The starting design is an antibody Fv that sits against the strands of ribosomal protein S17 from Acrasis kona, mainly through CDR-H2, CDR-H3 and CDR-L3.

Starting design: VH: EVQLVESGGGLVQPGGSLRLSCAASGFTFSDYNMNWVRQAPGKGLEWVANISTLLGAKYYVDSVRGRFTISRDNAKNSLYLQMNSLRAEDTAVYYCARNRSPTWEIGSNGILYWGQGTLVTVSS VL: DIQMTQSPSTLSASVGDRVTITCRASQSIGDLLAWYQQKPRKAPKLLIYKASTLESGVPSRFSGSGSGTEFTLTISSLQPDDFATYYCQQVYGNVWTFGGGTKVEIK

Target: MTNQRTSLIGRTLNILYKNYRGVVEKRRITIMSTFEGKTEYHPTHQQFIKAHYHERNDTRDFAVDDIIQFEFEEE

The two are predicted to dock like this:
Amino acid sequence: MTNQRTSLIGRTLNILYKNYRGVVEKRRITIMSTFEGKTEYHPTHQQFIKAHYHERNDTRDFAVDDIIQFEFEEE
Amino acid sequence: EVQLVESGGGLVQPGGSLRLSCAASGFTFSDYNMNWVRQAPGKGLEWVANISTLLGAKYYVDSVRGRFTISRDNAKNSLYLQMNSLRAEDTAVYYCARNRSPTWEIGSNGILYWGQGTLVTVSS
Amino acid sequence: DIQMTQSPSTLSASVGDRVTITCRASQSIGDLLAWYQQKPRKAPKLLIYKASTLESGVPSRFSGSGSGTEFTLTISSLQPDDFATYYCQQVYGNVWTFGGGTKVEIK
Repeated sequence: MTNQRTSLIGRTLNILYKNYRGVVEKRRITIMSTFEGKTEYHPTHQQFIKAHYHERNDTRDFAVDDIIQFEFEEE
Repeated sequence: EVQLVESGGGLVQPGGSLRLSCAASGFTFSDYNMNWVRQAPGKGLEWVANISTLLGAKYYVDSVRGRFTISRDNAKNSLYLQMNSLRAEDTAVYYCARNRSPTWEIGSNGILYWGQGTLVTVSS
Repeated sequence: DIQMTQSPSTLSASVGDRVTITCRASQSIGDLLAWYQQKPRKAPKLLIYKASTLESGVPSRFSGSGSGTEFTLTISSLQPDDFATYYCQQVYGNVWTFGGGTKVEIK
């Protein structure tokens, strides 16, 4: 991994995220891994972030193209 | 002091190619999303492309998608725009533009720093 | 892409006038809107971000308001330095769009 990619894993982001129904909400996520692929709601090949979703306390996949705005939390 | 210096503009025929460069200094280049913005002579501003620090994702205005490629070299503090299949409508001053804040701060929206621009003229 | 409709395209005003410029977005963009000032042959200058937050060093006679789809830039008392072209920009999502611009001219 590059220095930038190493610094991403474990980092917490506040994102403004558009879900599959078009609903936009702020979400707090901690990055676990990244992958390229398809999901049930994203049938085209694209980039994803697998992350801990703090508001729901579960793991979810977030399409990078559906992240409207992001900011890393300070460490 | 933050500086952005564009280069590589010039006169090119339709269907031709140019590569624009932007040399950045005075800030930690790798912390910022970077943009190209253009302005045709006597016309308004048009956002062209962005390269994100989030996995290097790239985004384009529809009129240039498939023809232009934004890229960066963080080791050289440089931003690039490869422009292929140029059209008369691409004639403009092209600005290198830095987002207001680094990607780890609130307020990373909008553009605070701009270069002086480099003129691209696409003409027969 | 989100369309930004800016009005008026040209505005004539005198020093001391209250000047109002509007932008309308084709869909809700929350408060993710910026305002810029541009003088001839110069790069734009950021005035306002997040619809209403004044950038450091920008005079307090400038203010922004609005959210969702309608936004306003106001100059409370126009000064000689304020004759310029103004642009709004949506910064929602991954593809950004400027409004068409408003040229503020001396009456």

Binder residues are tagged VH or VL and numbered sequentially along each chain; untagged residues are the target's. VH L54 rests on I49 and F70, VH L55 on T34 and Q47, and CDR-H3 runs along F70 to F72. VL Y92 covers I68, while VH Y59 and VL N94 hydrogen-bond to D65. All structures and binding effects here come from computed models, not measurements.

True or false: VH A57→L with VH S108→W weakens binding.

Prediction: true, it weakens. The small originals only graze the target, VH A57 at Q47 and V64, VH S108 at Q69 and F70. The bulkier pair may not fit, but there is no reliable pose to inspect.

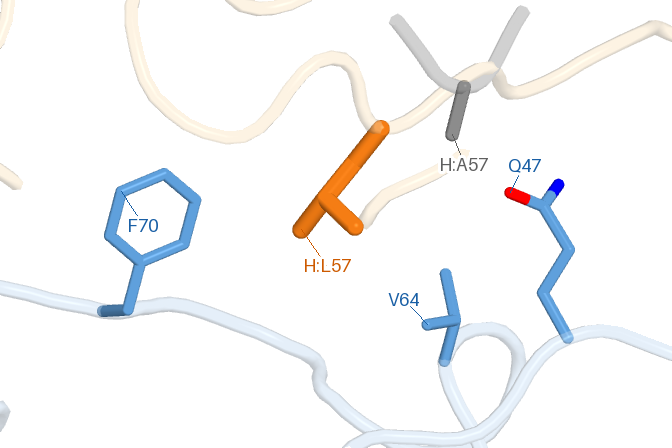
VH A57→L near Q47, V64 and F70, with the old side chain gray, the new one orange and target residues blue. Here and below, any dashes link polar atoms that lie close in one sampled model; the discussion ignores those that don't recur across predictions.

Is VH S52→T with VH L55→F an upgrade?

Prediction: no, a downgrade. In CDR-H2, the serine skims F70 and the leucine nestles against T34 and Q47. A rigid ring might suit that spot poorly, though the variant cannot be placed confidently and either swap could be responsible.

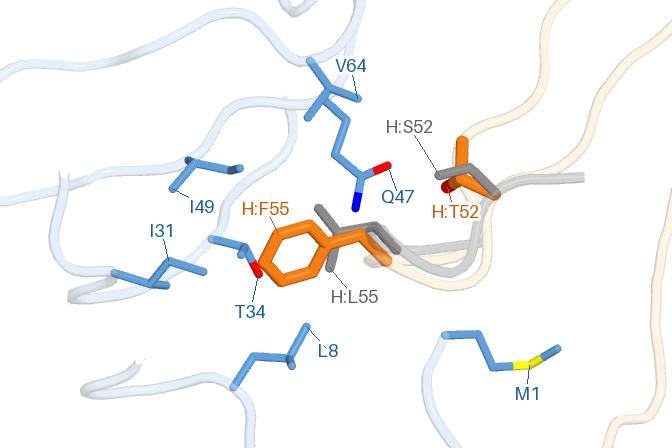
VH L55→F and VH S52→T, with T34, Q47, I49 and V64.

Claim: the VH T103→G variant and the current lead, still the starting design, bind about equally. True or false?

Prediction: true, about equally. Glycine gives up threonine's packing against F70 and F72 and a backbone hydrogen bond to F72, so these CDR-H3 contacts seem dispensable. The swap is not kept.

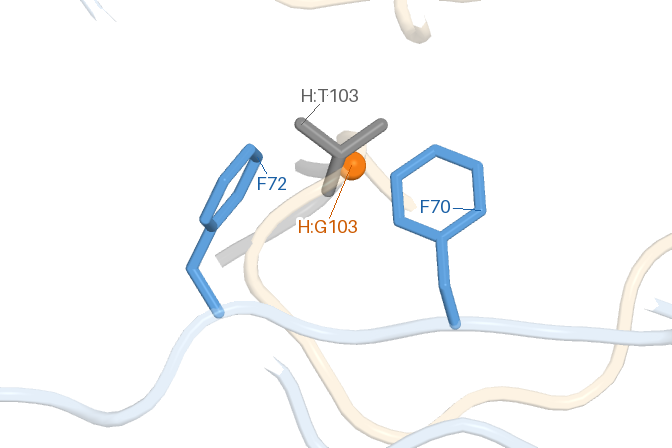
VH T103→G beside F70 and F72.

True or false: VH T53→I with VL L32→F makes a weaker binder.

Prediction: false, a stronger one. Isoleucine settles onto F70, which threonine only brushed, a plausible hydrophobic match. In CDR-L1, phenylalanine meets L16 where leucine met Q69. CDR-H3 adjusts too: VH I106 reaches L16 and the VH G107 backbone bonds to Q69, while VH T103 loses its bond to F72. Both swaps enter the current lead, their separate contributions unknown.

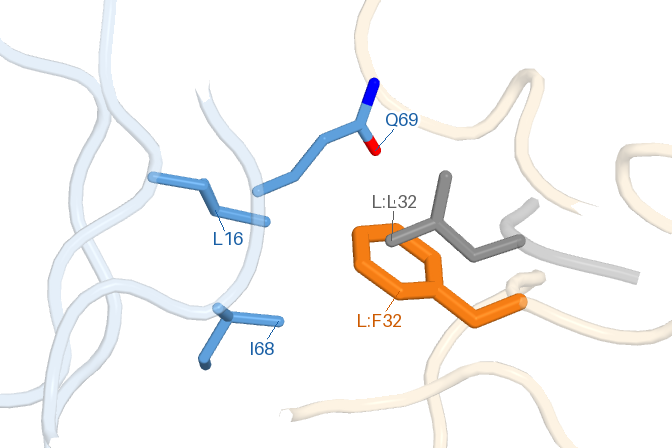
VL L32→F among L16, I68 and Q69.

Is VH T103→G with VL G93→L an upgrade?

Prediction: yes, an upgrade. Leucine gives CDR-L3 a nonpolar side chain against I68, which glycine hardly reached, and the threonine has little contact left to lose. VH W104 gains packing on F70, VH E105 a backbone bond with it, and VH N109 a bond to Q69, although contacts with I49 and L16 drop away. The leucine looks the likelier contributor, but it is not tested alone. Both swaps stay.

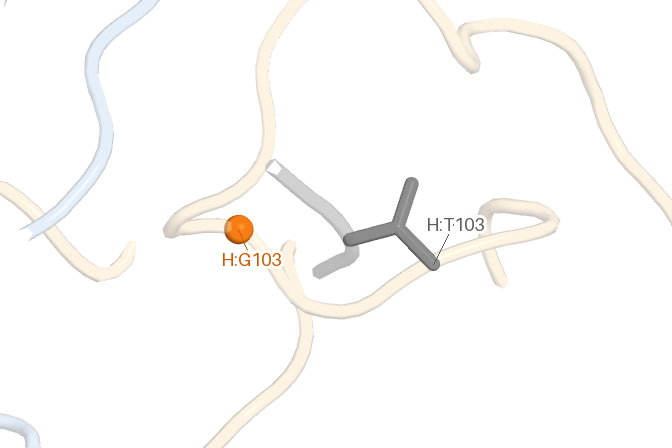
VH T103→G, with the old binder laid onto the new pose.

Claim: adding VH L55→I and VH I106→F leaves binding about equal. True or false?

Prediction: false; the variant binds far worse. VH I55 keeps T34 and Q47 but lacks the leucine's contact with L8 and backbone bond to Q47. VH F106 spreads onto N14, I15 and K26, yet VH Y59 and VH N109 lose their hydrogen bonds. Wider contact may not repay disturbed polar pairings.

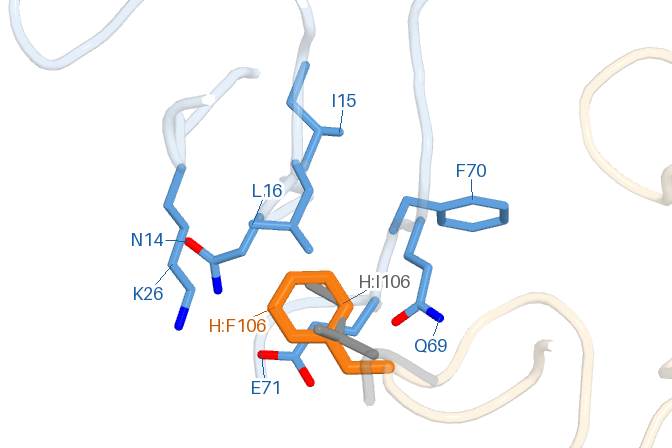
VH I106→F with N14, L16, K26 and Q69 to E71.

True or false: VH I106→R with VL Y92→L weakens binding.

Prediction: true, by a lot. Arginine forms a salt bridge with E71, but abandons isoleucine's packing on L16, Q69 and F70 and brings its positive charge near K26. The leucine loses tyrosine's hold on V24 and I68. Lost packing and charge repulsion could both matter.

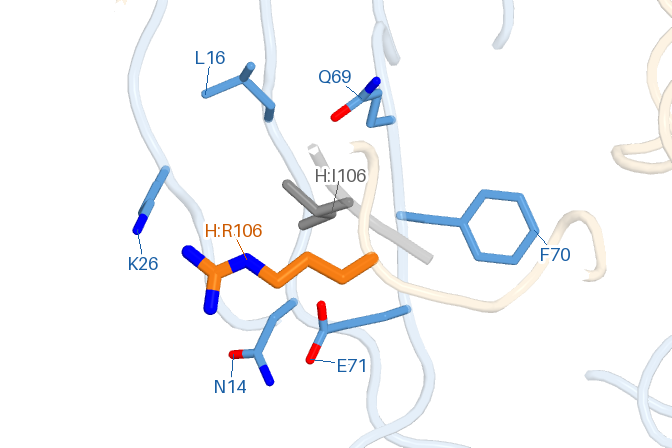
VH I106→R with L16, K26 and E71.

Is VH G56→N an upgrade?

Prediction: yes, and it joins the current lead. Neither residue at this CDR-H2 position touches the target consistently, and VL Y92 loses its packing on I68, so the contacts do not explain the gain.

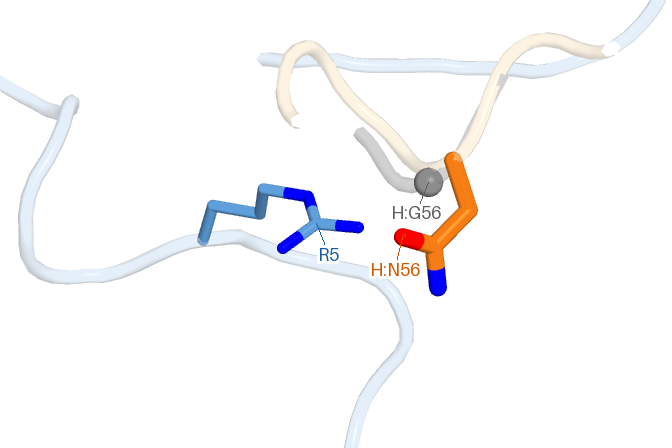
VH G56→N near R5.

Claim: the VH W104→V variant binds about as well as the current lead. True or false?

Prediction: false; it binds worse. Tryptophan's broad ring lies against F70 and F72, whereas valine merely grazes E71. The neighboring VH E105 also loses its backbone bond with F70. Valine is probably too small for this aromatic patch.

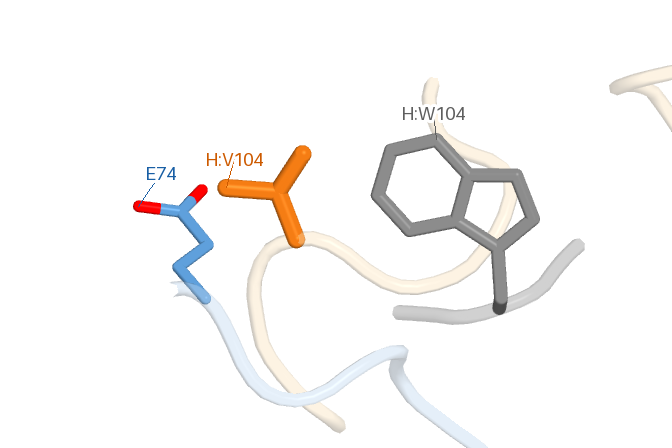
VH W104→V with E74, the old binder overlaid on the new pose.

True or false: VL G30→L makes a weaker binder.

Prediction: true, it becomes weaker. This CDR-L1 glycine has no lasting contact, and leucine only brushes V24. Some packing appears elsewhere, but VH L55 loses its bond to Q47 and VH I106 leaves L16, suggesting an unhelpful shift in pose.

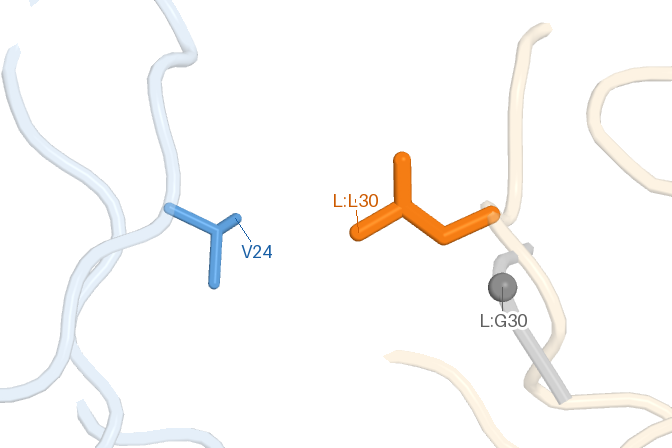
VL G30→L beside V24.

Is VH G107→N an upgrade?

Prediction: no, a steep downgrade. Asparagine leans on F70, replacing glycine's backbone bond to Q69. Other residues pick up Q69, but VH W104 and VH E105 lose their hold on F70, and VH I106 leaves L16. The loop may need glycine's compactness to lie along the strand.

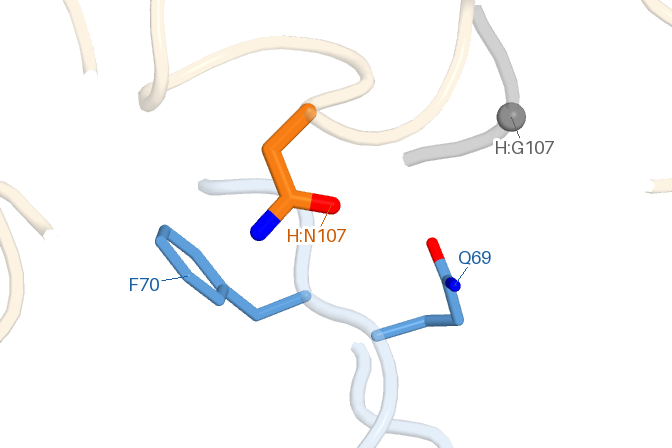
VH G107→N with Q69 and F70, the old binder overlaid on the new pose.

Claim: the VH L55→A variant and the current lead bind about equally. True or false?

Prediction: false; the variant binds far worse. Alanine's methyl group probably cannot fill leucine's place against T34 and Q47, though no trustworthy pose emerges to confirm this.

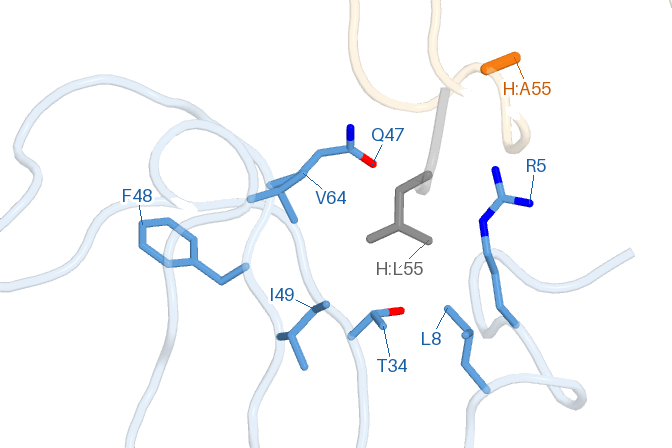
VH L55→A laid onto the earlier pose, near L8, T34 and Q47.

True or false: VH K58→I with VH W104→V weakens binding.

Prediction: true, sharply. Valine again forfeits tryptophan's aromatic contacts, only skimming E71 and E74. VH position 58 has no stable contact either way, so its role is unclear.

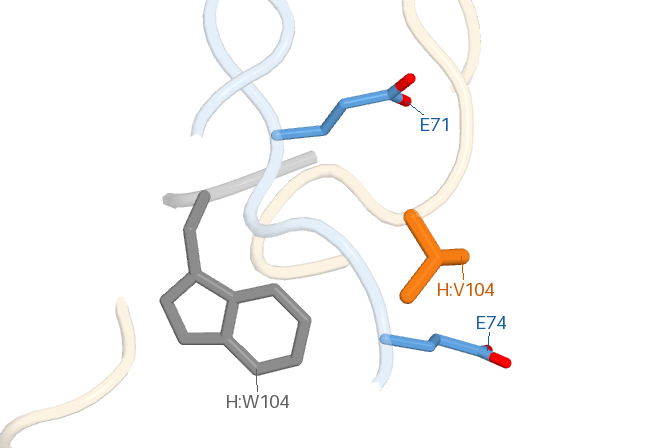
VH W104→V with E71 and E74, the old binder overlaid on the new pose.

Is VH N99→T with VH W104→V an upgrade?

Prediction: no, a large downgrade. Valine sits against E74 instead of F70 and F72, and VH E105 loses its bond with F70. Neither residue at VH position 99 engages the target steadily, so any effect there is probably indirect.

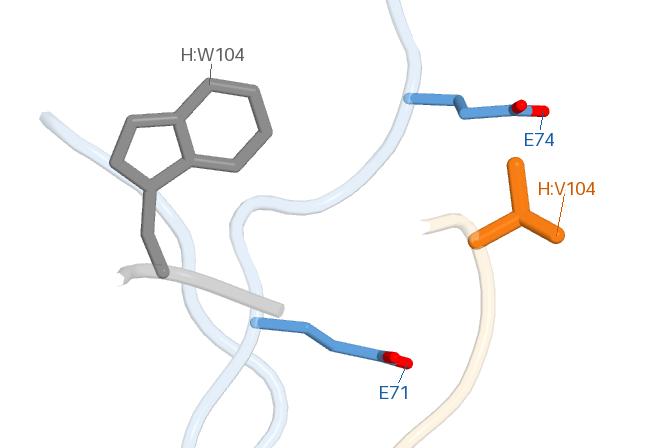
VH W104→V near E71 and E74, the old binder laid onto the new pose.

Claim: VH F29→V with VH N99→T leaves binding about equal. True or false?

Prediction: false; the variant binds worse. Neither position holds a target contact before or after, yet VH W104 and VH E105 lose their grip on F70. This CDR-H1 phenylalanine usually supports loop structure in antibodies, so shrinking it might reshape the site.

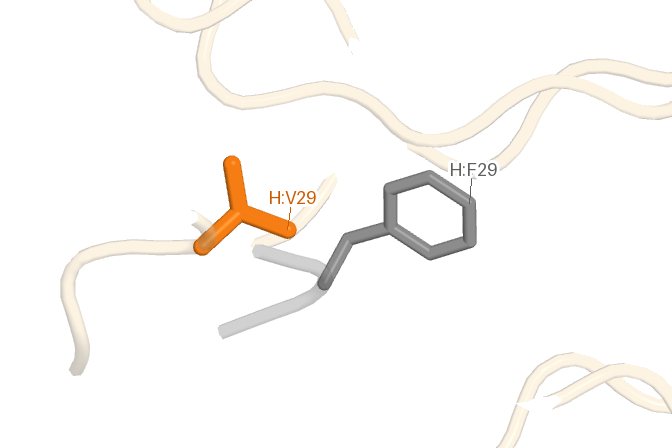
Close-up of VH F29→V.

The best design overall carries VH T53→I, VH G56→N, VH T103→G, VL L32→F and VL G93→L. It is predicted to bind far better than the start, with moderate confidence in its modelled interface.

Final design: VH: EVQLVESGGGLVQPGGSLRLSCAASGFTFSDYNMNWVRQAPGKGLEWVANISILLNAKYYVDSVRGRFTISRDNAKNSLYLQMNSLRAEDTAVYYCARNRSPGWEIGSNGILYWGQGTLVTVSS VL: DIQMTQSPSTLSASVGDRVTITCRASQSIGDFLAWYQQKPRKAPKLLIYKASTLESGVPSRFSGSGSGTEFTLTISSLQPDDFATYYCQQVYLNVWTFGGGTKVEIK

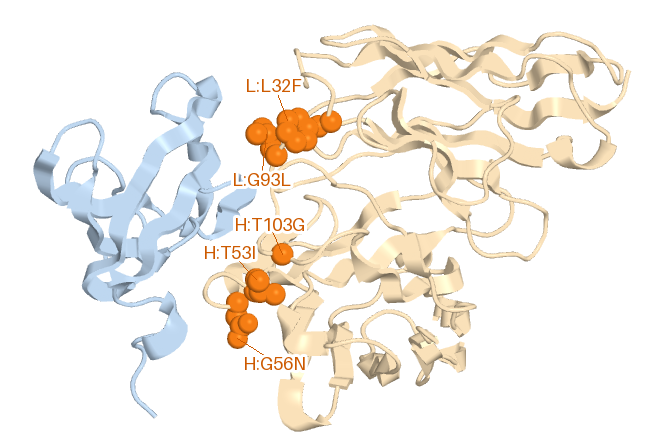
The final complex, with the target pale blue, the binder pale orange and changed side chains as orange spheres.

The predictions favor hydrophobic cover around F70: VH I53 and VH L54, a large aromatic at VH 104 that also reaches F72, and isoleucine at VH 106 extending to L16. They also favor leucine at VH 55 against T34 and Q47, and designs with VL L93 on I68 and VL Y92 on V24. Asparagine at VH 56 helps for unclear reasons.

Hydrogen bonds complete the fit, from the VH E105 and VH G107 backbones to F70 and Q69, and from VH Y59 and VL N94 to D65. The models argue against shrinking VH L55 or VH W104, enlarging VH G107 or VL G30, and assuming that extra contacts or a salt bridge will repay disruption elsewhere.